Designing a nanobody against a YaeQ family protein

The target was a YaeQ family protein from Gammaproteobacteria, with the sequence: MALKPTIYKAQVELADSDRNHFESLALTIACHPSENLERMAVRLLAYCLQAARGLEFTRGLSSAEEPDLWRHADSGEVEQWIEVGQPEAPRLRKACGKAGEVVVYAFGRSADTWWKLNAEAITALPRIHVWQFDWGEVEALTALIKRTMQLNVSIVGGVLYVDNGSDSVSLEPRPLLSN

The starting nanobody, numbered sequentially along its chain, was: QVQLQESGGGLVMTGGSLRLSCAVSGRTLKNYVVAWFRQAPGKEREFVSGMNLDTGFTYSADSVKDRFTISRDKTKNTVYLQMNSLKPEDTAVYYCAAVNVGGRSVRYSEESFNYWGQGTQVTVSS

Predicted starting complex, target first:
């Protein structure tokens, strides 16, 4: 029997002042068997940062052919392709050929090394944006994650303020590239 | 089923303050957000500030974040918008609106709200 993902339910009150985007989000997020809590948390943050009609979580790590999140145009073509983690440049090159925009949210202890090794190739790609979360900030966020949770997320000046009514953390993703 | 009545509008000088009230009635307000919108002449109706009635979490548009405060009096089932440091560009008809956000995602824009008050005029003179 194949291992099943752990299902998280999140009600997120999103106040994104940078985009004037205010939304109550009812999210169901599968944490895959090969995925740690930190990676799932970054997928949640990416959803909040990019919240828009039609944005959805994918099968993620369970499908090599899908990003972590995407959004389709009404015509059916992929408007936005979102990767989380440390994707290699050839994968991003293919994504740029398939989608109108590619966004990467990098994180992890080795994210600086990943960027150093891949930056030249990624910088050559069109319509791609790369951000990096601080590992310690992501770790702190996982303390607020529960199987069923209510979170408040405020985005102001590029900083995410996340609270669950009792505890709070803040995260400031660093822009690495905007093409 | 949900009824909203605004009050407290009027004429005020630049730099002045005004408090709007939205009386909310209805027996199915669990999972509701109450929000203030405004519409200036010739412009689209825009979100100003809102509150989730279950959690107390509040939202404010960037243009009013430091000047307007939304609050609630549970005993009167009333939501308030305290408007400070008013500017001529705050002149508009202000509407109270409500929407159920339970079990689904809801963007806080005009088309998402099911219940609306009649509006109250706020005029900020130079």
């Amino acid at each position: 029997m194949a291992l099943k993902p752990t299902i998280y339910k999140a009600q997120v009150e999103l106040a994104d002042s940078d985009r004037n985007h205010f939304e109550s989000l009812a999210l169901t997020i599968a944490c895959h068997p090969s995925e740690n809590l930190e990676r799932m948390a970054v997928r949640l943050l990416a959803y909040c940062l990019q919240a828009a009609r039609g944005l959805e979580f994918t099968r993620g790590l369970s499908s090599a052919e899908e990003p972590d999140l995407w959004r389709h145009a009404d015509s059916g073509e992929v408007e936005q392709w979102i990767e989380v983690g440390q994707p290699e440049a050839p994968r991003l090159r293919k994504a740029c050929g398939k989608a109108g925009e590619v966004v990467v949210y990098a994180f992890g202890r080795s994210a600086d090394t990943w960027w150093k090794l891949n930056a030249e190739a990624i910088t050559a790609l069109p319509r791609i944006h790369v951000w990096q979360f601080d590992w310690g900030e992501v770790e702190a966020l996982t303390a607020l994650i529960k199987r069923t949770m209510q979170l408040n997320v405020s985005i102001v000046g590029g900083v995410l303020y996340v609270d669950n009514g009792s505890d709070s953390v803040s995260l400031e993703p660093r822009p690495l590239l905007s093409n | 089923q949900v009824q909203l009545q605004e009050s407290g509008g009027g004429l005020v000088m630049t730099g002045g303050s005004l408090r709007l009230s939205c009386a909310v009635s209805g027996r199915t307000l669990k999972n509701y957000v109450v929000a203030w919108f405004r519409q200036a002449p010739g412009k689209e109706r825009e979100f100003v500030s809102g509150m989730n009635l279950d959690t107390g979490f509040t939202y404010s548009a960037d243009s009013v974040k430091d000047r307007f405060t939304i609050s609630r009096d549970k005993t009167k089932n009333t939501v308030y918008l305290q408007m400070n440091s008013l500017k001529p560009e705050d002149t508009a008809v202000y509407y109270c609106a409500a929407v159920n956000v339970g079990g689904r995602s809801v963007r806080y824009s005009e088309e998402s709200f099911n219940y609306w008050g009649q509006g109250t005029q706020v005029t900020v003179s130079s």

All structures and binding effects described here were computed rather than measured, and would need testing in the laboratory.

Round 1 introduced N100F and N114T into the binder's CDR3. According to the prediction, these changes made the binder far worse at holding the target. Neither asparagine had kept up a contact with the target, yet the variant could not be placed on it reliably. The contacts did not explain the loss, although a change in the shape of the loop was one possibility. The starting design remained the parent sequence.

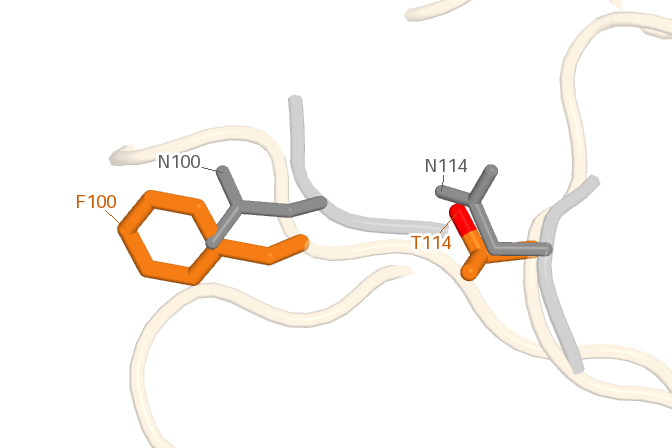
N100F and N114T are laid onto the parent's pose, with old side chains gray and new ones orange; target residues, blue in these close-ups, are too distant to appear here. In every panel, a dashed line is a polar contact in that particular model; the text goes by what most predictions agree on, which may be fewer bonds.

Round 2 combined K30D in CDR1 with E110P in CDR3, and predicted binding was greatly enhanced. Neither position had a lasting contact with the target before or after, but the interface shifted elsewhere. Binder N52 now rested against target E13 and formed a hydrogen bond to target S24, while binder T55 gained a hydrogen bond to E13. In exchange, binder F57 lost contact with target A15, binder V101 left S24, and binder Y108 gave up its bond to E13.

Proline restricts the backbone and may have steadied CDR3, while the charge reversal may have influenced the neighboring loops. Their contributions could not be separated, and both changes entered the parent sequence.

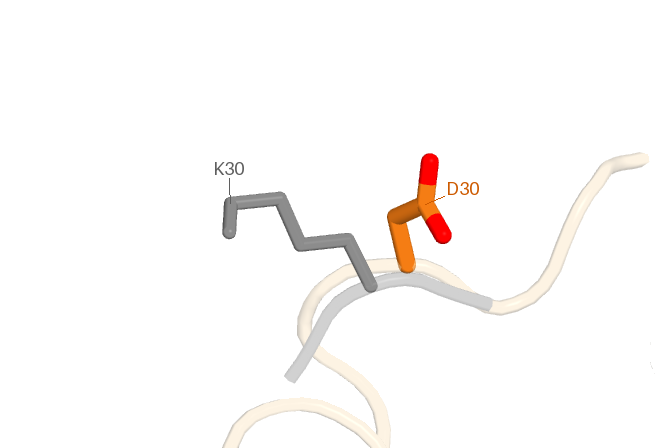
K30D is shown with no target residue near enough to draw.

Round 3 made the adjacent CDR3 changes S105D and V106P. As a result, predicted affinity fell sharply. Binder S105 had lain against target L25 and hydrogen-bonded to the backbone of target A26, and binder V106 had shared a main-chain hydrogen bond with target S24. The variant had no dependable binding position. Proline lacks an amide hydrogen and fits poorly into paired strands, while aspartate brings a charge beside a leucine, so either change could have disturbed this pairing. Neither was kept.

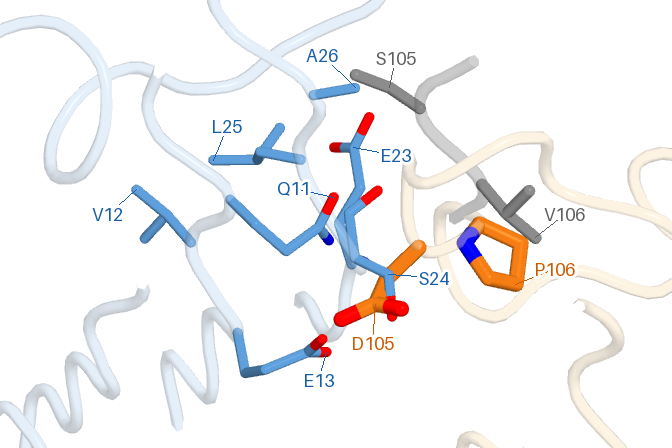
S105D and V106P are overlaid on the parent's pose beside target Q11 to E13 and E23 to A26.

Round 4 placed N52E and Y59K in CDR2. In the model, they left the binder much less able to hold the target. Binder N52 had hydrogen-bonded to target E13 and S24. Binder Y59 had spread across target E13, L14, A15 and F22, with hydrogen bonds to E13 and to the backbone of L14 and E23. No convincing complex emerged for the variant. A glutamate at position 52 would probably repel E13, and a flexible lysine would be a poor substitute for the flat ring and hydroxyl of tyrosine. The parent sequence was retained.

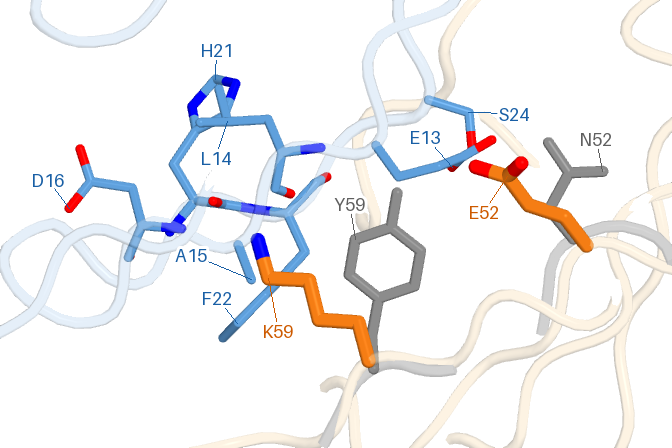
N52E and Y59K appear on the parent's pose with target residues including E13, L14, A15, F22 and S24.

Round 5 tested the CDR3 mutant carrying V106S and Y108V; computed binding was greatly diminished. Binder V106 and Y108 had formed main-chain hydrogen bonds with target S24 and F22, respectively. Y108 had also lain against target F22 and E23 and hydrogen-bonded to S24. The variant's placement was uncertain. Both replacements could in principle make the same backbone bonds, so the likelier causes were the missing aromatic ring or serine's weaker preference for an extended strand. Both changes were discarded.

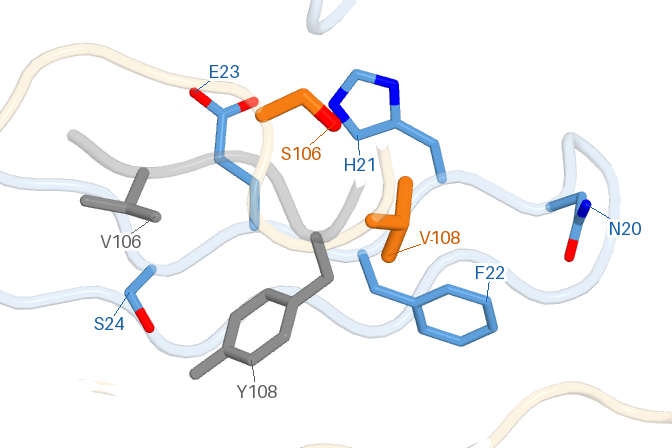
V106S and Y108V are set on the parent's pose alongside target N20 to S24.

Round 6 introduced N52Y and Y59E into CDR2, and as a result modelled affinity decreased steeply. The compact amide of binder N52 had bridged target E13 and S24, a space where tyrosine may have been too bulky. At binder position 59, glutamate removed the ring that had covered target A15 and F22 and would have brought a negative charge near E13. With no reliable structure for the variant complex, both explanations remained inferences. The parent sequence stayed as it was.

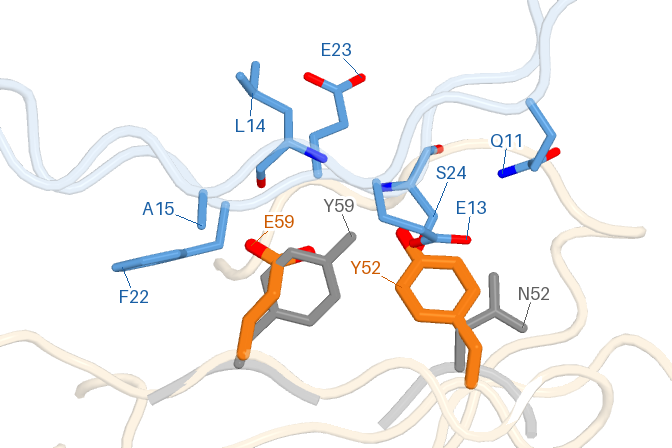
N52Y and Y59E are laid onto the parent's pose near target Q11, E13 to A15 and F22 to S24.

Round 7 paired F57L in CDR2 with S105A in CDR3. According to the prediction, the pair made the binder's hold on the target far weaker. Binder F57 had rested on target E13 and N152, and binder S105 had touched target L25 and bonded to the A26 backbone. The variant found no well-defined position. Leucine is hydrophobic but lacks a flat face, and alanine is small but lacks a hydroxyl, so either modest substitution may have removed something important. Neither was carried forward.

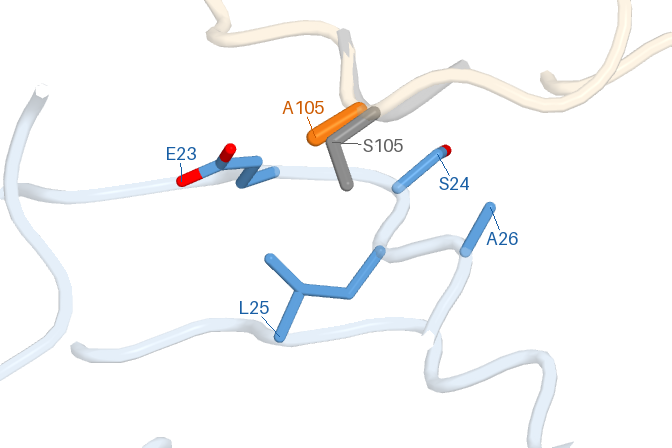
S105A is shown on the parent's pose next to target E23, S24, L25 and A26.

In round 8 the mutant carried N52S and Y59K in CDR2, and its predicted binding was severely diminished. Serine is polar but shorter than asparagine, and may have been unable to span target E13 and S24. Lysine might have complemented the charge of E13, but it again replaced the ring that had reached target L14, A15 and F22. The new contacts could not be assigned with confidence, and the pair was set aside.

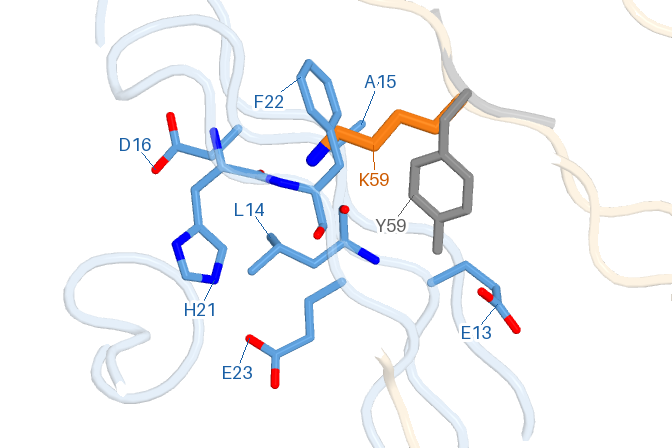
Y59K is overlaid on the parent's pose among target E13 to D16 and H21 to E23.

Round 9 brought together F57W in CDR2 and R107H in CDR3. With these changes, computed affinity dropped by a wide margin. Binder R107 had lain along target H21 and E23 and hydrogen-bonded to H21. Its length and positive charge plausibly suited a site beside a glutamate better than the shorter, mostly neutral histidine. Tryptophan kept binder position 57 aromatic but may have crowded target E13 and N152. The model offered no trustworthy arrangement in which to check either idea, and the parent sequence was unchanged.

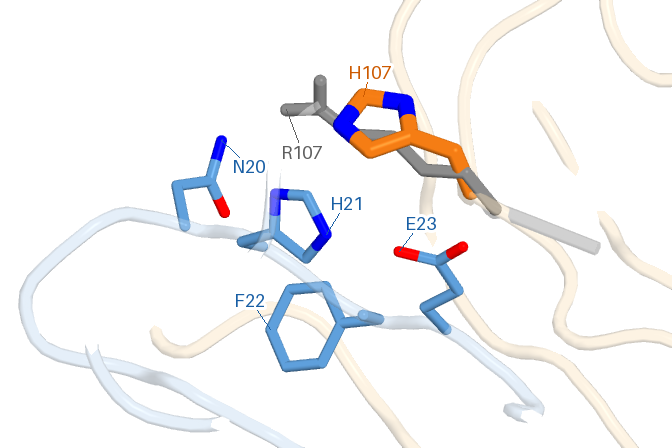
R107H is set on the parent's pose beside target N20, H21, F22 and E23.

Round 10 tested N100F alone in CDR3. According to the prediction, it made the binder about as good as before at holding the target. Neither asparagine nor phenylalanine made a persistent contact there. This cast suspicion on N114T, or on the combination, for the loss in round 1, although the parent sequence had since acquired K30D and E110P and the comparison was therefore imperfect. N100F was not adopted.

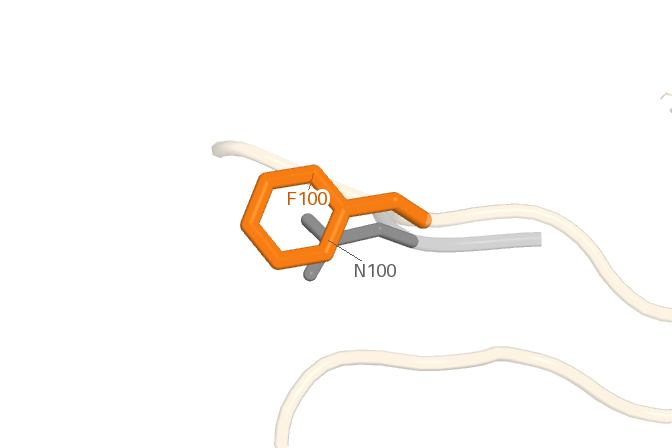
N100F is shown with no target residue within drawing distance.

Round 11 examined the mutant with Y59D in CDR2 and Y108D in CDR3; modelled binding was greatly reduced. Both binder tyrosines had touched target F22, with Y59 also against target E13 and Y108 against target E23. Short, acidic side chains would be expected to lose that aromatic contact and to repel the two glutamates. The variant could not be positioned with any certainty, and both changes were dropped.

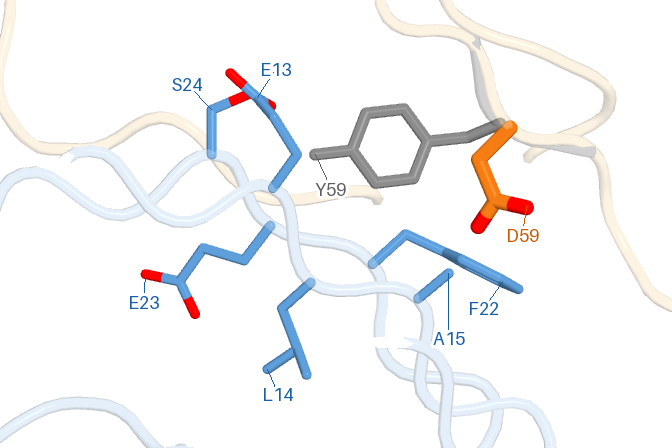
Y59D appears on the parent's pose with target E13 to A15 and F22 to S24.

Round 12 joined F57L in CDR2 to Y108K in CDR3. As a result, predicted affinity decreased sharply. The changes removed one binder ring from target E13 and N152 and another from target F22 and E23, and no clear binding arrangement remained. Any attraction between the new lysine and E23 was apparently too little to compensate. The parent sequence was kept.

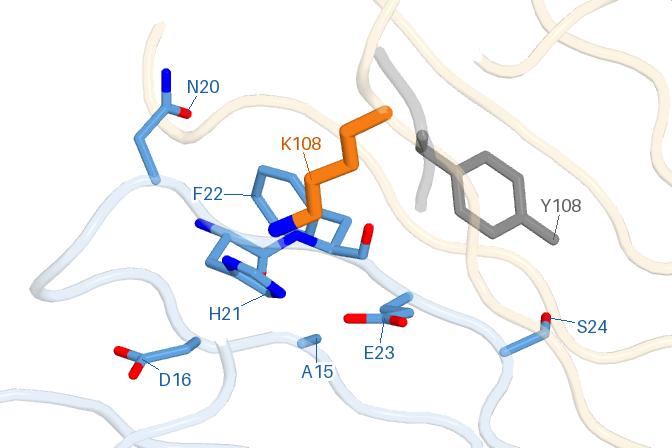
Y108K is laid onto the parent's pose near target A15, D16 and N20 to S24.

Round 13 repeated F57L, this time with Y108W. By the model's estimate, the binder became far worse at holding the target. Tryptophan preserved an aromatic surface for target F22 and E23, but it is larger than tyrosine and would not offer target S24 the same hydrogen-bonding geometry. The variant's contacts were unresolved. Because F57L appeared in rounds 7, 12 and 13 and never alone, it could have accounted for all three losses, leaving the tolerance for tryptophan an open question. Neither change was retained.

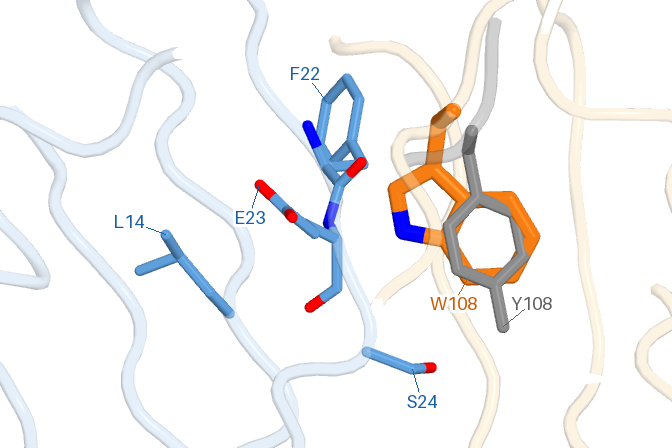
Y108W is shown on the parent's pose with target L14, F22, E23 and S24.

Round 14 tested the single CDR3 mutant S109I; predicted binding was strongly enhanced. Neither serine nor isoleucine engaged the target consistently, so the gain belonged to this change but had no explanation in direct contacts. Position 109 lay between binder Y108 and the P110 introduced earlier. A branched, hydrophobic side chain there may have supported the segment that paired with the target strand. S109I joined K30D and E110P in the parent sequence.

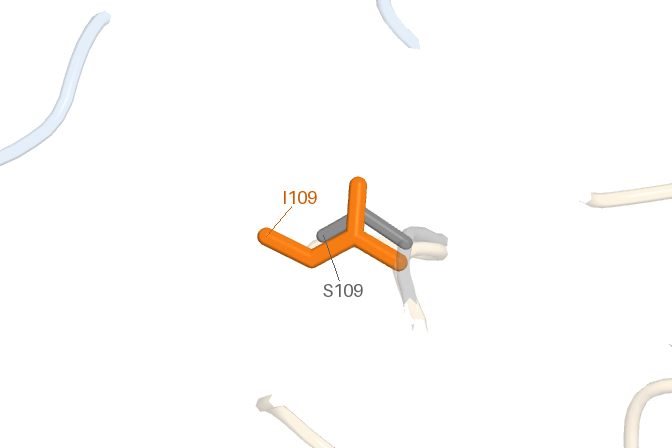
S109I is shown with no target residue close enough to include.

Round 15 introduced V33A in CDR1 and D54Q in CDR2. As a result, computed affinity increased, though by less than in rounds 2 and 14. Binder V33 had only grazed target S24, and alanine made no regular contact. Position 54 had no regular contact before or after. Removing a negative charge from the loop facing target E13 may have helped, as may the extra room left by alanine, but neither effect was isolated. Both changes were added to the parent sequence.

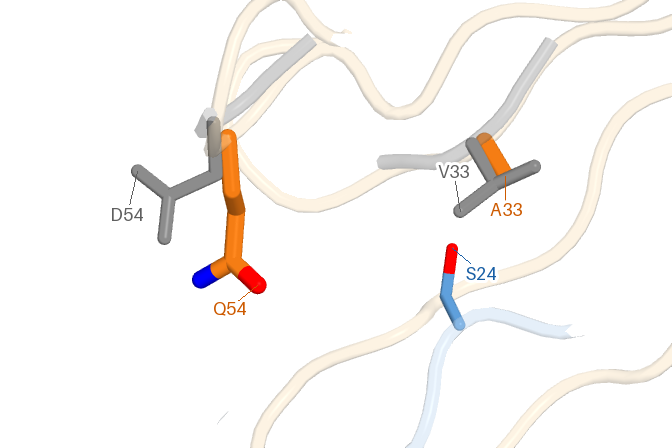
V33A and D54Q are shown together with target S24.

Round 16 combined Y59N in CDR2 with Y108L in CDR3. According to the prediction, they made the binder much poorer at holding the target. Asparagine could still form hydrogen bonds but probably lacked the reach of binder Y59 across target E13, L14, A15 and F22. Leucine offered a hydrophobic surface to F22 without the ring or hydroxyl of binder Y108. No credible complex was obtained, suggesting that at least one site needed more of tyrosine's combined features. The pair was rejected.

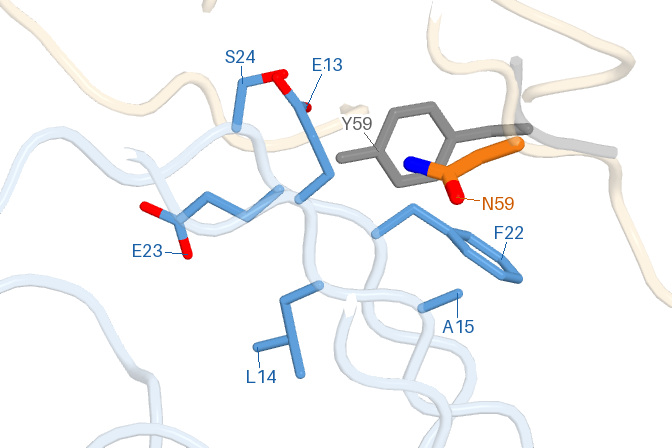
Y59N is overlaid on the parent's pose beside target E13 to A15 and F22 to S24.

In round 17 the mutant carried T55I in CDR2 and S105Y in CDR3, and modelled binding was greatly diminished. Binder T55 had hydrogen-bonded to target E13 while touching both E13 and Q150, and isoleucine has no hydroxyl for such a bond. Tyrosine was probably too large for the place binder S105 had occupied beside target L25 and A26. The variant's position on the target was left in doubt, and neither change was kept.

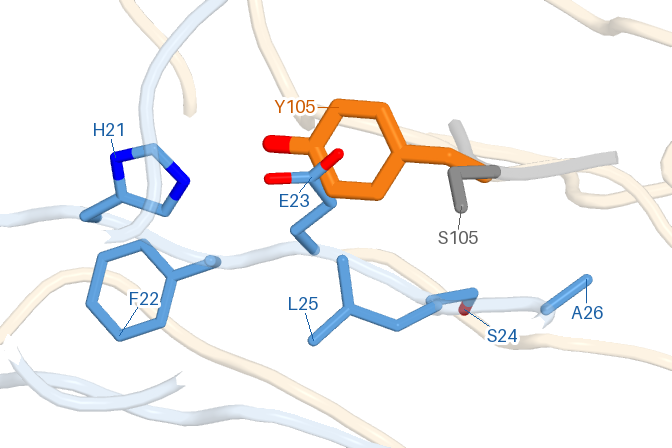
S105Y is set on the parent's pose alongside target H21 to A26.

The best design overall was the one produced in round 15, carrying K30D, V33A, D54Q, S109I and E110P. It was predicted to bind far better than the starting nanobody, and its interface was modelled with confidence. Its sequence was: QVQLQESGGGLVMTGGSLRLSCAVSGRTLDNYAVAWFRQAPGKEREFVSGMNLQTGFTYSADSVKDRFTISRDKTKNTVYLQMNSLKPEDTAVYYCAAVNVGGRSVRYIPESFNYWGQGTQVTVSS

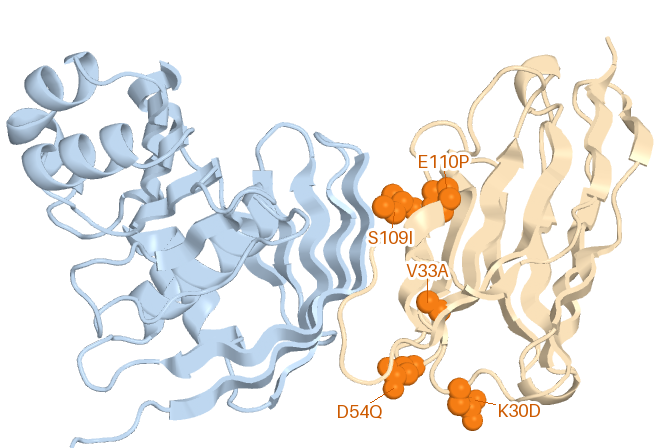
The whole final complex is shown with the target pale blue, the binder pale orange and the side chains that differ from the start as orange spheres.

The predictions favored a binder that met the target's strands with both CDR2 and CDR3. In CDR2, this meant neutral hydrogen-bonding side chains around target E13, supplied by N52, T55 and Y59, together with the ring of F57 against target E13 and N152. In CDR3, it meant backbone pairing from V106 and Y108 to target S24 and F22, a small hydroxyl-bearing S105 beside target L25 and A26, and a long, basic R107 along target H21 and E23. Target F22 was met by the rings of binder Y59, Y108 and framework F47, while framework D62 added a hydrogen bond to target S17.

The predictions disfavored variants that replaced the interface tyrosines, put acidic residues near target E13 or E23, enlarged the small contact residues or placed proline in the paired segment. Those changes always came in pairs, so the requirements of individual positions remained inferences. Every predicted gain came from positions with little or no target contact. The favored approach was therefore to preserve the contacting residues and vary those beside them, as with isoleucine and proline just beyond binder Y108.